Target, a DUF1330 domain-containing protein from Alphaproteobacteria: MSGNQSINAKIRDLAKAYDQWGAQAPTLAQWRAIVERPAAQPLTLINFFKFRQLAKYSGCLFSSSKGQTGQEAFGQYAAVSMPAMEAAGGRFLHVAPVAGVFVGPAEDWDMVAIGHYPDLAAFYALYENKAYQAAYGHRVAACERQKVLVSG

Starting binder, a 64-residue minibinder: MSDDKDKRVAKAFEAFVKLLQKEDKDPDEVERIYDEVMEAAKGARPGPAIANMARFFMDEFRKQ

Predicted starting complex, target first:
């Protein structure tokens, strides 16, 4: 098995698992950038979320049925993802409201979540987890916008 | 075992999230279940992160 075929298969499989989420999922280039990192190198994902007032699920003409806010939908995702993160060997360094911008142009975010992975195996243990993949739609439905920076 | 504490806080948090989604939820029950999440978070590995997430949701609930 060549390293390029294994890397390309990994990229393809990950991209396919999240393909339905469009702009709220990583692009092929963004997946490749992660998968091509040294396997033992730690990485930190810095997640910024801006929540919708009402959750919007794919294929639904309504943002949600009755009463489900974006934050409530995000809770459904978090109930799966936070235990899954720990089980994968990752940990959260920080979870908090965003209070504002200290330096630079204004940016409007509701929440920041910073997750640390000791290596790519831990990252894959989360992102290839079937329950995590199934719950990701709740994060998409919850968020008007999201941005995830990779550091480390 | 620490693994048992991790499972307990995860279960408590799931229950809290499900309660918040109910249309006719009792505010006193929401407060009580929130307190259970915060107590279960003590000593669990994901506890601080789950507590912060639960607090974020509870602060929004209290505004309504």
């Amino acid at each position: 098995m060549s390293g390029n075929q294994s890397i390309n298969a990994k990229i393809r499989d990950l991209a396919k698992a999240y393909d339905q989420w469009g702009a709220q999922a990583p692009t092929l280039a963004q997946w490749r950038a992660i998968v091509e990192r040294p396997a033992a190198q730690p990485l930190t994902l810095i997640n910024f979320f801006k929540f919708r007032q009402l959750a919007k699920y794919s294929g639904c003409l309504f943002s949600s049925s009755k009463g489900q806010t974006g934050q409530e939908a995000f809770g459904q995702y978090a109930a799966v993802s936070m235990p899954a993160m720990e089980a994968a060997g990752g940990r959260f360094l920080h979870v908090a409201p965003v209070a504002g911008v200290f330096v630079g142009p204004a940016e409007d975010w509701d929440m920041v979540a910073i997750g640390h992975y000791p290596d790519l195996a831990a990252f894959y243990a989360l992102y290839e987890n079937k329950a995590y993949q199934a719950a990701y739609g709740h994060r998409v439905a919850a968020c008007e916008r999201q941005k995830v920076l990779v550091s480390g | 075992m620490s693994d048992d504490k991790d499972k307990r806080v995860a279960k408590a948090f799931e229950a809290f999230v499900k309660l918040l989604q109910k249309e006719d939820k009792d505010p006193d029950e929401v407060e009580r279940i929130y307190d259970e999440v915060m107590e279960a978070a003590k000593g669990a590995r994901p506890g601080p992160a789950i507590a912060n997430m639960a607090r974020f949701f509870m602060d929004e609930f209290r505004k309504q």

The site comprised a largely helical stretch of the target, from Q68 to E86, and neighbouring strand residues including F92, V95, A96, P97 and M111. The binder faced it with its first and third helices. All structures and binding outcomes here were predicted, and none was measured. Each step made substitutions in the best binder so far, termed the reference.

## Step 1: positions 56 and 60

Predicted binding strength for the F56→M, E60→D variant seemed lower than for the reference. Binder F56 had lain against target F51, Q71, P97, D110 and M111, whereas methionine covered only A96, P97 and M111. D60 still touched target Q71, but binder F57 lost target F74. Reduced packing may have contributed, though neither substitution was tested alone. The starting design remained the reference.

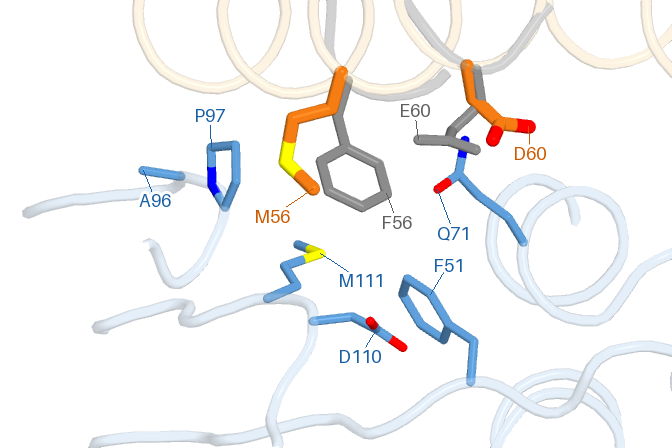
F56→M and E60→D near target F51, Q71, P97 and M111, with old side chains in gray, new ones in orange and target residues in blue. Dashes in these pictures mark polar contacts in a single prediction; the text goes by what most predictions agree on, which may be fewer bonds.

## Step 2: positions 46, 52 and 56

If P46→M, N52→S and F56→M were made together, binding would be expected to improve. At the start of the third helix, proline had touched only target E86, while the longer methionine also reached M82 and P83. S52 preserved asparagine's hydrogen bond to the backbone of target V95. M56 packed as in step 1, so the added nonpolar contact at 46 was a plausible, unproven source of the gain. All three were carried forward.

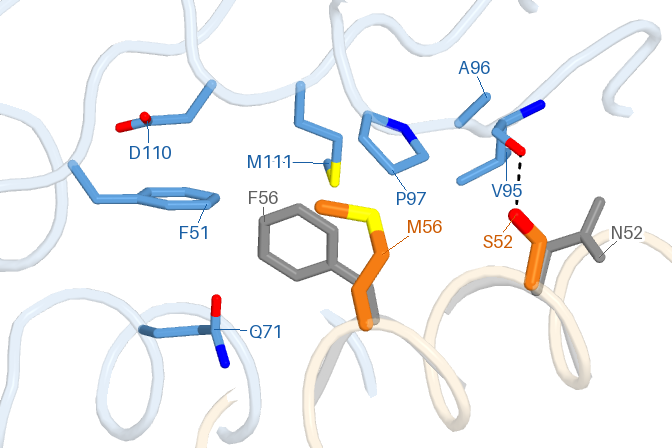
F56→M and N52→S beside target V95, A96, P97 and M111.

## Step 3: positions 10 and 53

The A10→T, M53→F variant had sharply decreased predicted affinity relative to the reference. T10 touched target P83, as alanine had. Binder M53 had nestled among target F74, A78, M82, V95 and M111; phenylalanine lost A78, and binder Q21 lost its hydrogen bond to target Q76. A rigid ring may have fitted this hydrophobic patch less well than a flexible chain. Neither substitution was kept.

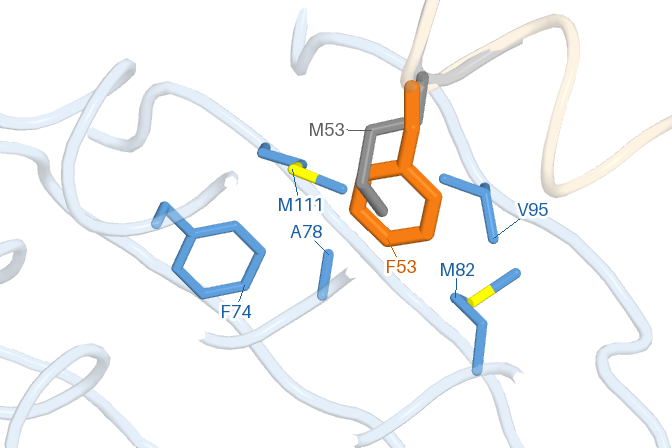
M53→F among target F74, A78, M82, V95 and M111.

## Step 4: positions 6, 49 and 52

Modelled binding appeared weaker with D6→K, A49→I and S52→K than in the reference. K6 removed a like-charge approach to target E86, and I49 extended alanine's contact with target F92 to H94 and V95. However, K52 gave up the hydrogen bond to the V95 backbone, and binder R45 lost its salt bridge to E86. These polar losses perhaps outweighed the added packing. The reference stood.

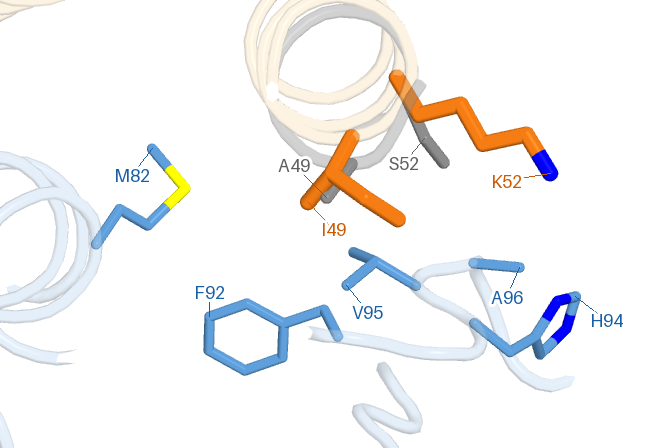
A49→I and S52→K against target F92, H94 and V95.

## Step 5: positions 17 and 49

Had V17→L and A49→S been made, binding would be expected to suffer badly. In the first helix, L17 exchanged valine's contact with target Q76 for A78 and A79, both of which binder F13 lost, suggesting that leucine crowded its neighbour. S49 hydrogen-bonded to the backbone of target F92 but no longer packed against that residue. Both were discarded.

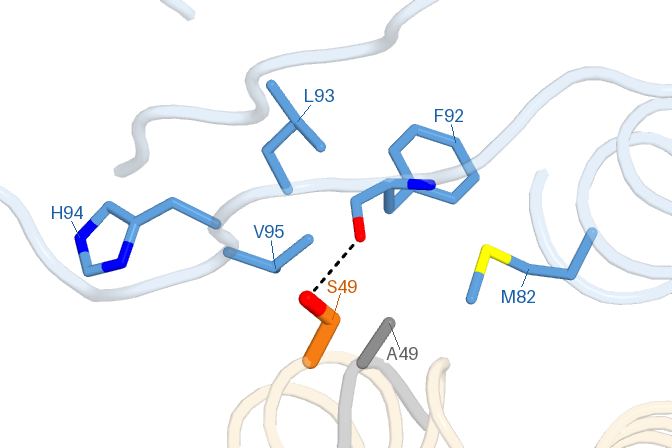
A49→S near target M82, F92 and V95.

## Step 6: positions 10 and 57

With A10→Y and F57→S, predicted affinity roughly matched the reference. Tyrosine reached beyond target P83 to M82 and hydrogen-bonded to E86. Serine only grazed target Q71, where phenylalanine had covered Q71 and G75. A gain in the first helix may have offset a loss in the third. The reference was unchanged.

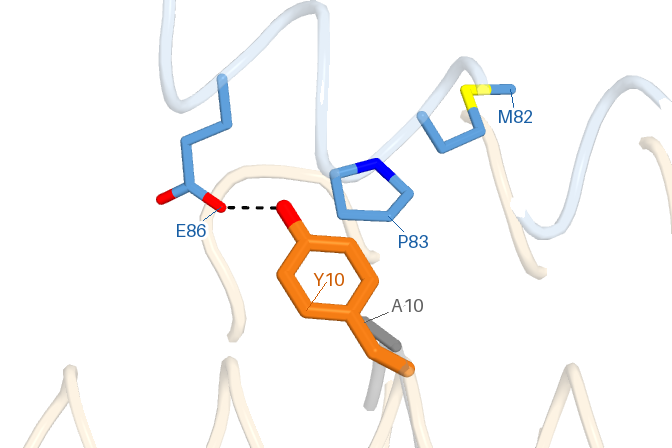
A10→Y beside target M82, P83 and E86.

## Step 7: positions 52, 57 and 60

Computed binding strength for the S52→Q, F57→Y, E60→Y variant seemed far lower than for the reference. Q52 retained the hydrogen bond to target V95, Y57 added hydrogen bonds to the target backbone at Q71 and G75, and Y60 touched Q71 as glutamate had. Binder M53, however, lost target F74 and A78, so the bulkier side chains may have disturbed the central packing. None was retained.

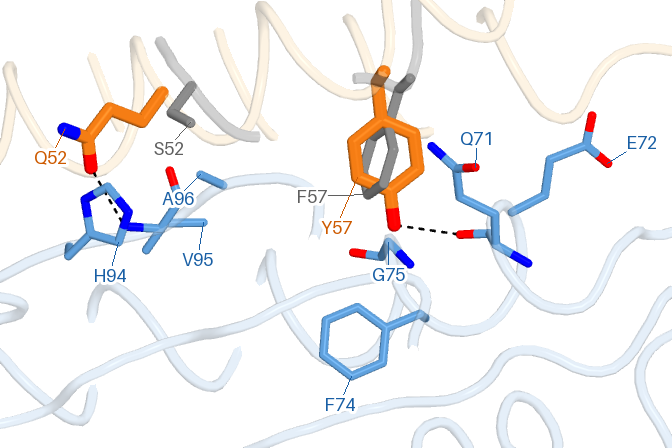
F57→Y and S52→Q near target Q71, G75 and V95.

## Step 8: positions 45, 46 and 57

If R45→E, M46→I and F57→W were introduced, binding would be predicted to weaken greatly. The charge reversal at loop position 45 abolished the salt bridge with target E86, and the shorter, branched I46 lost target M82 and P83. Tryptophan added target F51, F74 and a hydrogen bond to the Q71 backbone, which apparently did not compensate. The reference stayed in place.

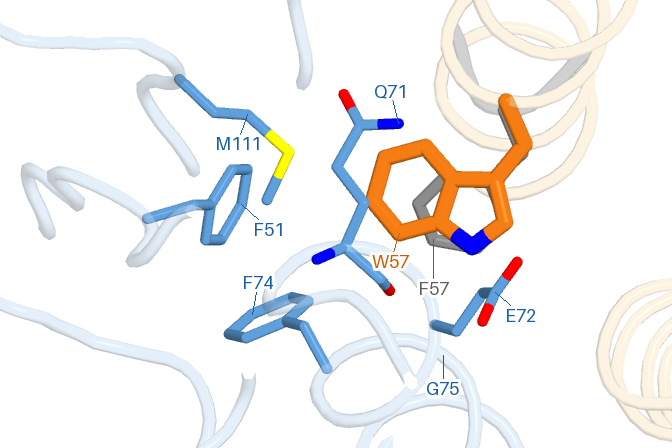
W57, from F57→W, among target F51, Q71, F74 and G75.

## Step 9: positions 13, 45 and 50

The F13→L, R45→M, I50→K variant fell far below the reference in predicted affinity. It could not be placed reliably on the target, so its contacts were unknown. The substitutions removed the ring lying over target A78 and A79, removed the charge paired with target E86, and put a lysine where isoleucine had met target M82. Any of these could have been costly, and all were dropped.

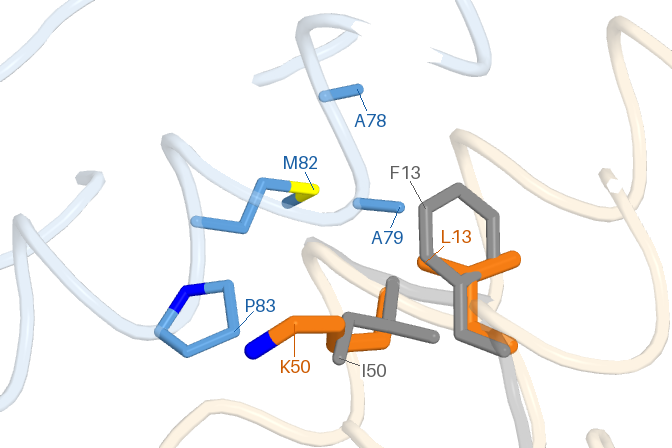
F13→L and I50→K laid onto the earlier design's pose, near target A78, A79, M82 and P83.

## Step 10: positions 6, 14 and 56

Predicted binding for D6→V, E14→F and M56→L seemed much weaker than for the reference. V6 replaced an acid near target E86 with a nonpolar contact, and F14 packed against target A79, which glutamate had only brushed. L56 traded target A96 for Q71, while binder M53 lost target V95. These modest shifts did not explain so large a decline. The variant was set aside.

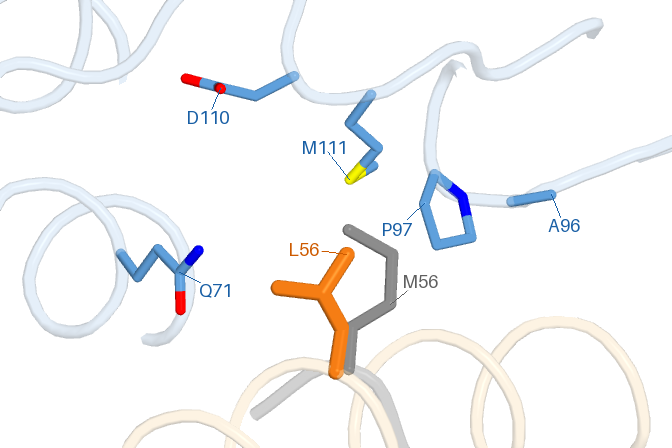
M56→L near target Q71, A96, P97 and M111.

## Step 11: positions 7 and 14

If K7→E and E14→A were made, binding would be expected to stay about the same. Neither residue at binder position 7 made lasting contact with the target, and alanine at 14 only skimmed target A79, as glutamate had. Both positions appeared peripheral, and the reference was retained.

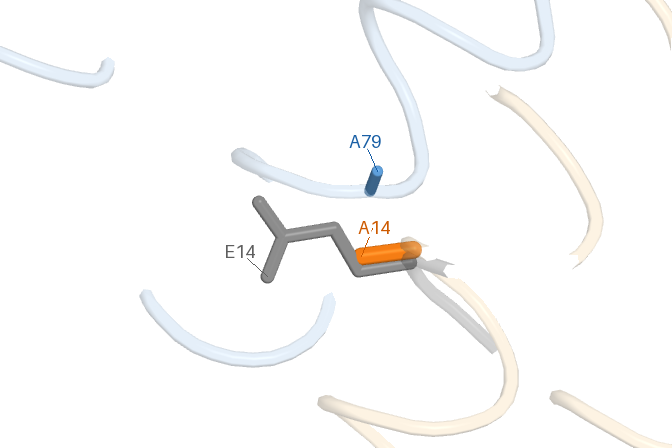
E14→A beside target A79.

## Step 12: positions 10 and 60

For A10→H with E60→D, predicted affinity increased relative to the reference. Like tyrosine in step 6, histidine added target M82 to the P83 contact and hydrogen-bonded to E86. The shorter acid at 60 kept target Q71 and gained a hydrogen bond to T69, despite lying near the acidic E72. New hydrogen bonds at both ends of the site plausibly helped, although D60 had formed no such bond in step 1. Both substitutions entered the reference.

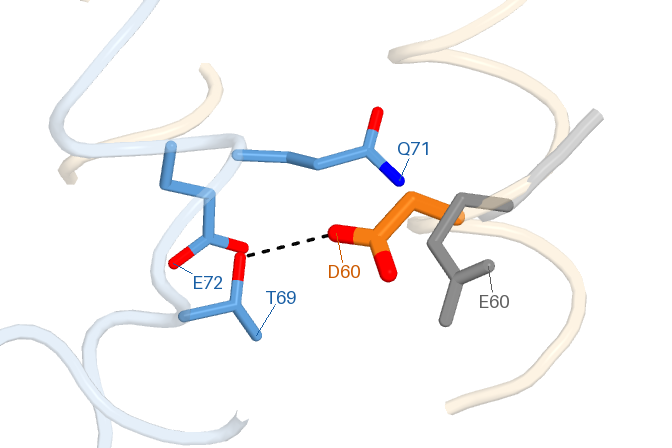
E60→D near target T69, Q71 and E72.

## Step 13: positions 13, 17 and 60

Modelled binding strength for the F13→V, V17→A, D60→Y variant seemed far below that of the reference. V13 lost target A78, and A17 scarcely reached G75, Q76 and A79, against which valine had packed. Y60 still touched target T69 but without the hydrogen bond, and binder F57 lost target F74 and G75. The smaller side chains probably left the target helix poorly covered. None was carried forward.

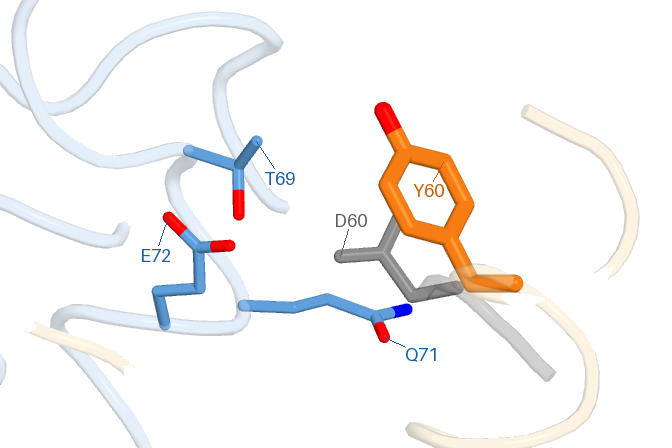
D60→Y beside target T69, Q71 and E72.

## Step 14: positions 14, 21 and 57

Were E14→R, Q21→A and F57→M made, binding would be predicted to strengthen. R14 remained marginal to target A79, and A21 gave up glutamine's hydrogen bonds to target Q68 and the E72 backbone. M57 kept target Q71 and G75 but released F74, while binder M53 regained F74 and A78 and lost V95. A flexible residue at 57 may have let M53 settle against the target helix, though the contacts explained the gain only partly. This variant became the reference.

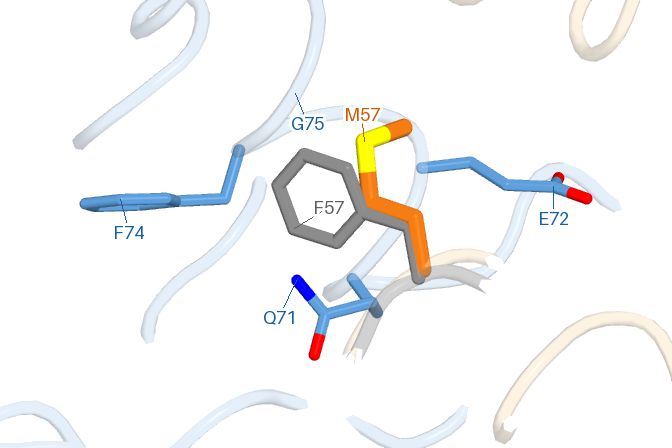
F57→M against target Q71, F74 and G75.

## Step 15: positions 6 and 7

The D6→R, K7→Q variant was about level with the reference in predicted affinity. Arginine removed the like-charge pairing with target E86 and still touched it, but formed no salt bridge. Binder position 7 again had no stable partner. Charge at this edge seemed to matter little, and neither substitution was adopted.

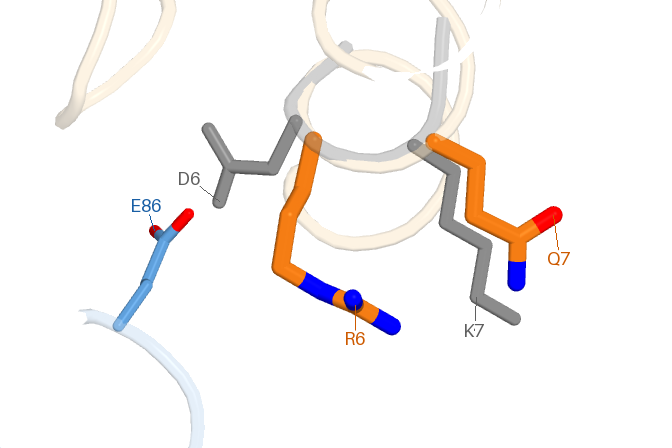
D6→R and K7→Q with target E86.

## Step 16: positions 6, 23 and 56

Predicted binding strength with D6→E, E23→M and M56→R seemed lower than for the reference. E6 remained an acid beside target E86, and M23, in a loop, made only a glancing contact with target K66. R56 left target A96 and P97 for F51, D110 and a hydrogen bond to Q71, while binder M46 lost target M85. A charged group may have suited this partly nonpolar patch poorly. The reference was kept.

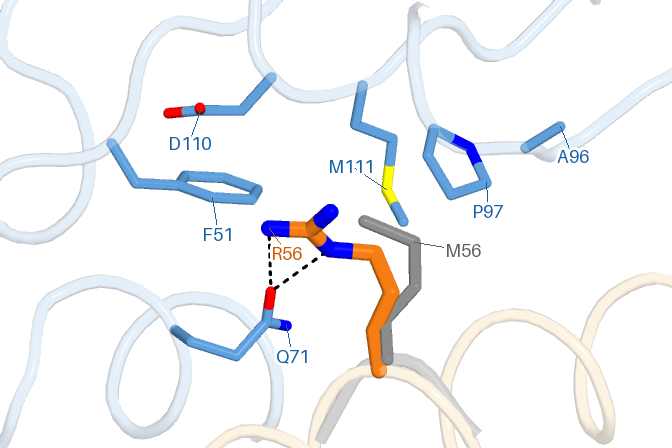
M56→R among target F51, Q71, P97, D110 and M111.

## What the predictions favored

The best design overall came from step 14 and was predicted, with a confidently modelled interface, to bind far better than the start. It carried A10→H, E14→R, Q21→A, P46→M, N52→S, F56→M, F57→M and E60→D.

Final binder: MSDDKDKRVHKAFRAFVKLLAKEDKDPDEVERIYDEVMEAAKGARMGPAIASMARMMMDDFRKQ

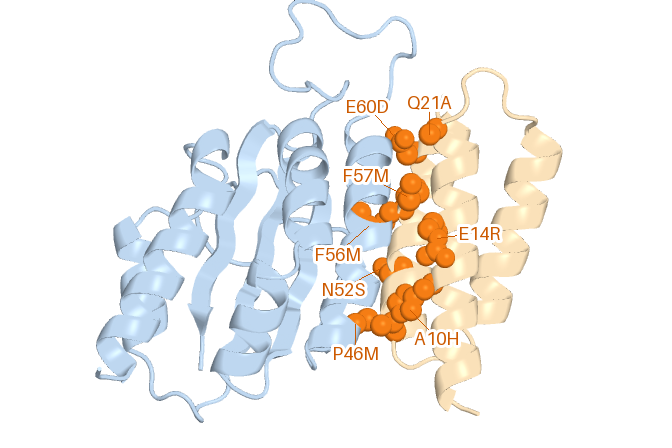
The final complex, with the target in pale blue, the binder in pale orange and side chains that differ from the start as orange spheres.

Because substitutions always came in groups, preferences at single positions remained inferences. The predictions favored flexible nonpolar side chains along the binder's third helix: M53 against target F74, A78, M82 and M111, M46 by M85 and F92, M56 over A96 and P97, and M57 on Q71 and G75. A small alanine at binder position 49 suited the target strand, while binder F13 and V17 covered the target helix from G75 to A79.

Around this core, the favored polar residues were binder H10 and R45 engaging target E86, S52 bonding to the backbone of target V95, and D60 bonding to target T69. Binder positions 6, 7 and 14 appeared more tolerant.

The predictions disfavored variants that shrank binder F13, resized V17, removed the positive charge at 45, put long charged residues at 50, 52 or 56, or placed new aromatic rings at 53 or 60 or larger ones at 57. Extra hydrogen bonds did not rescue predicted binding in variants that also lost central packing or the salt bridge.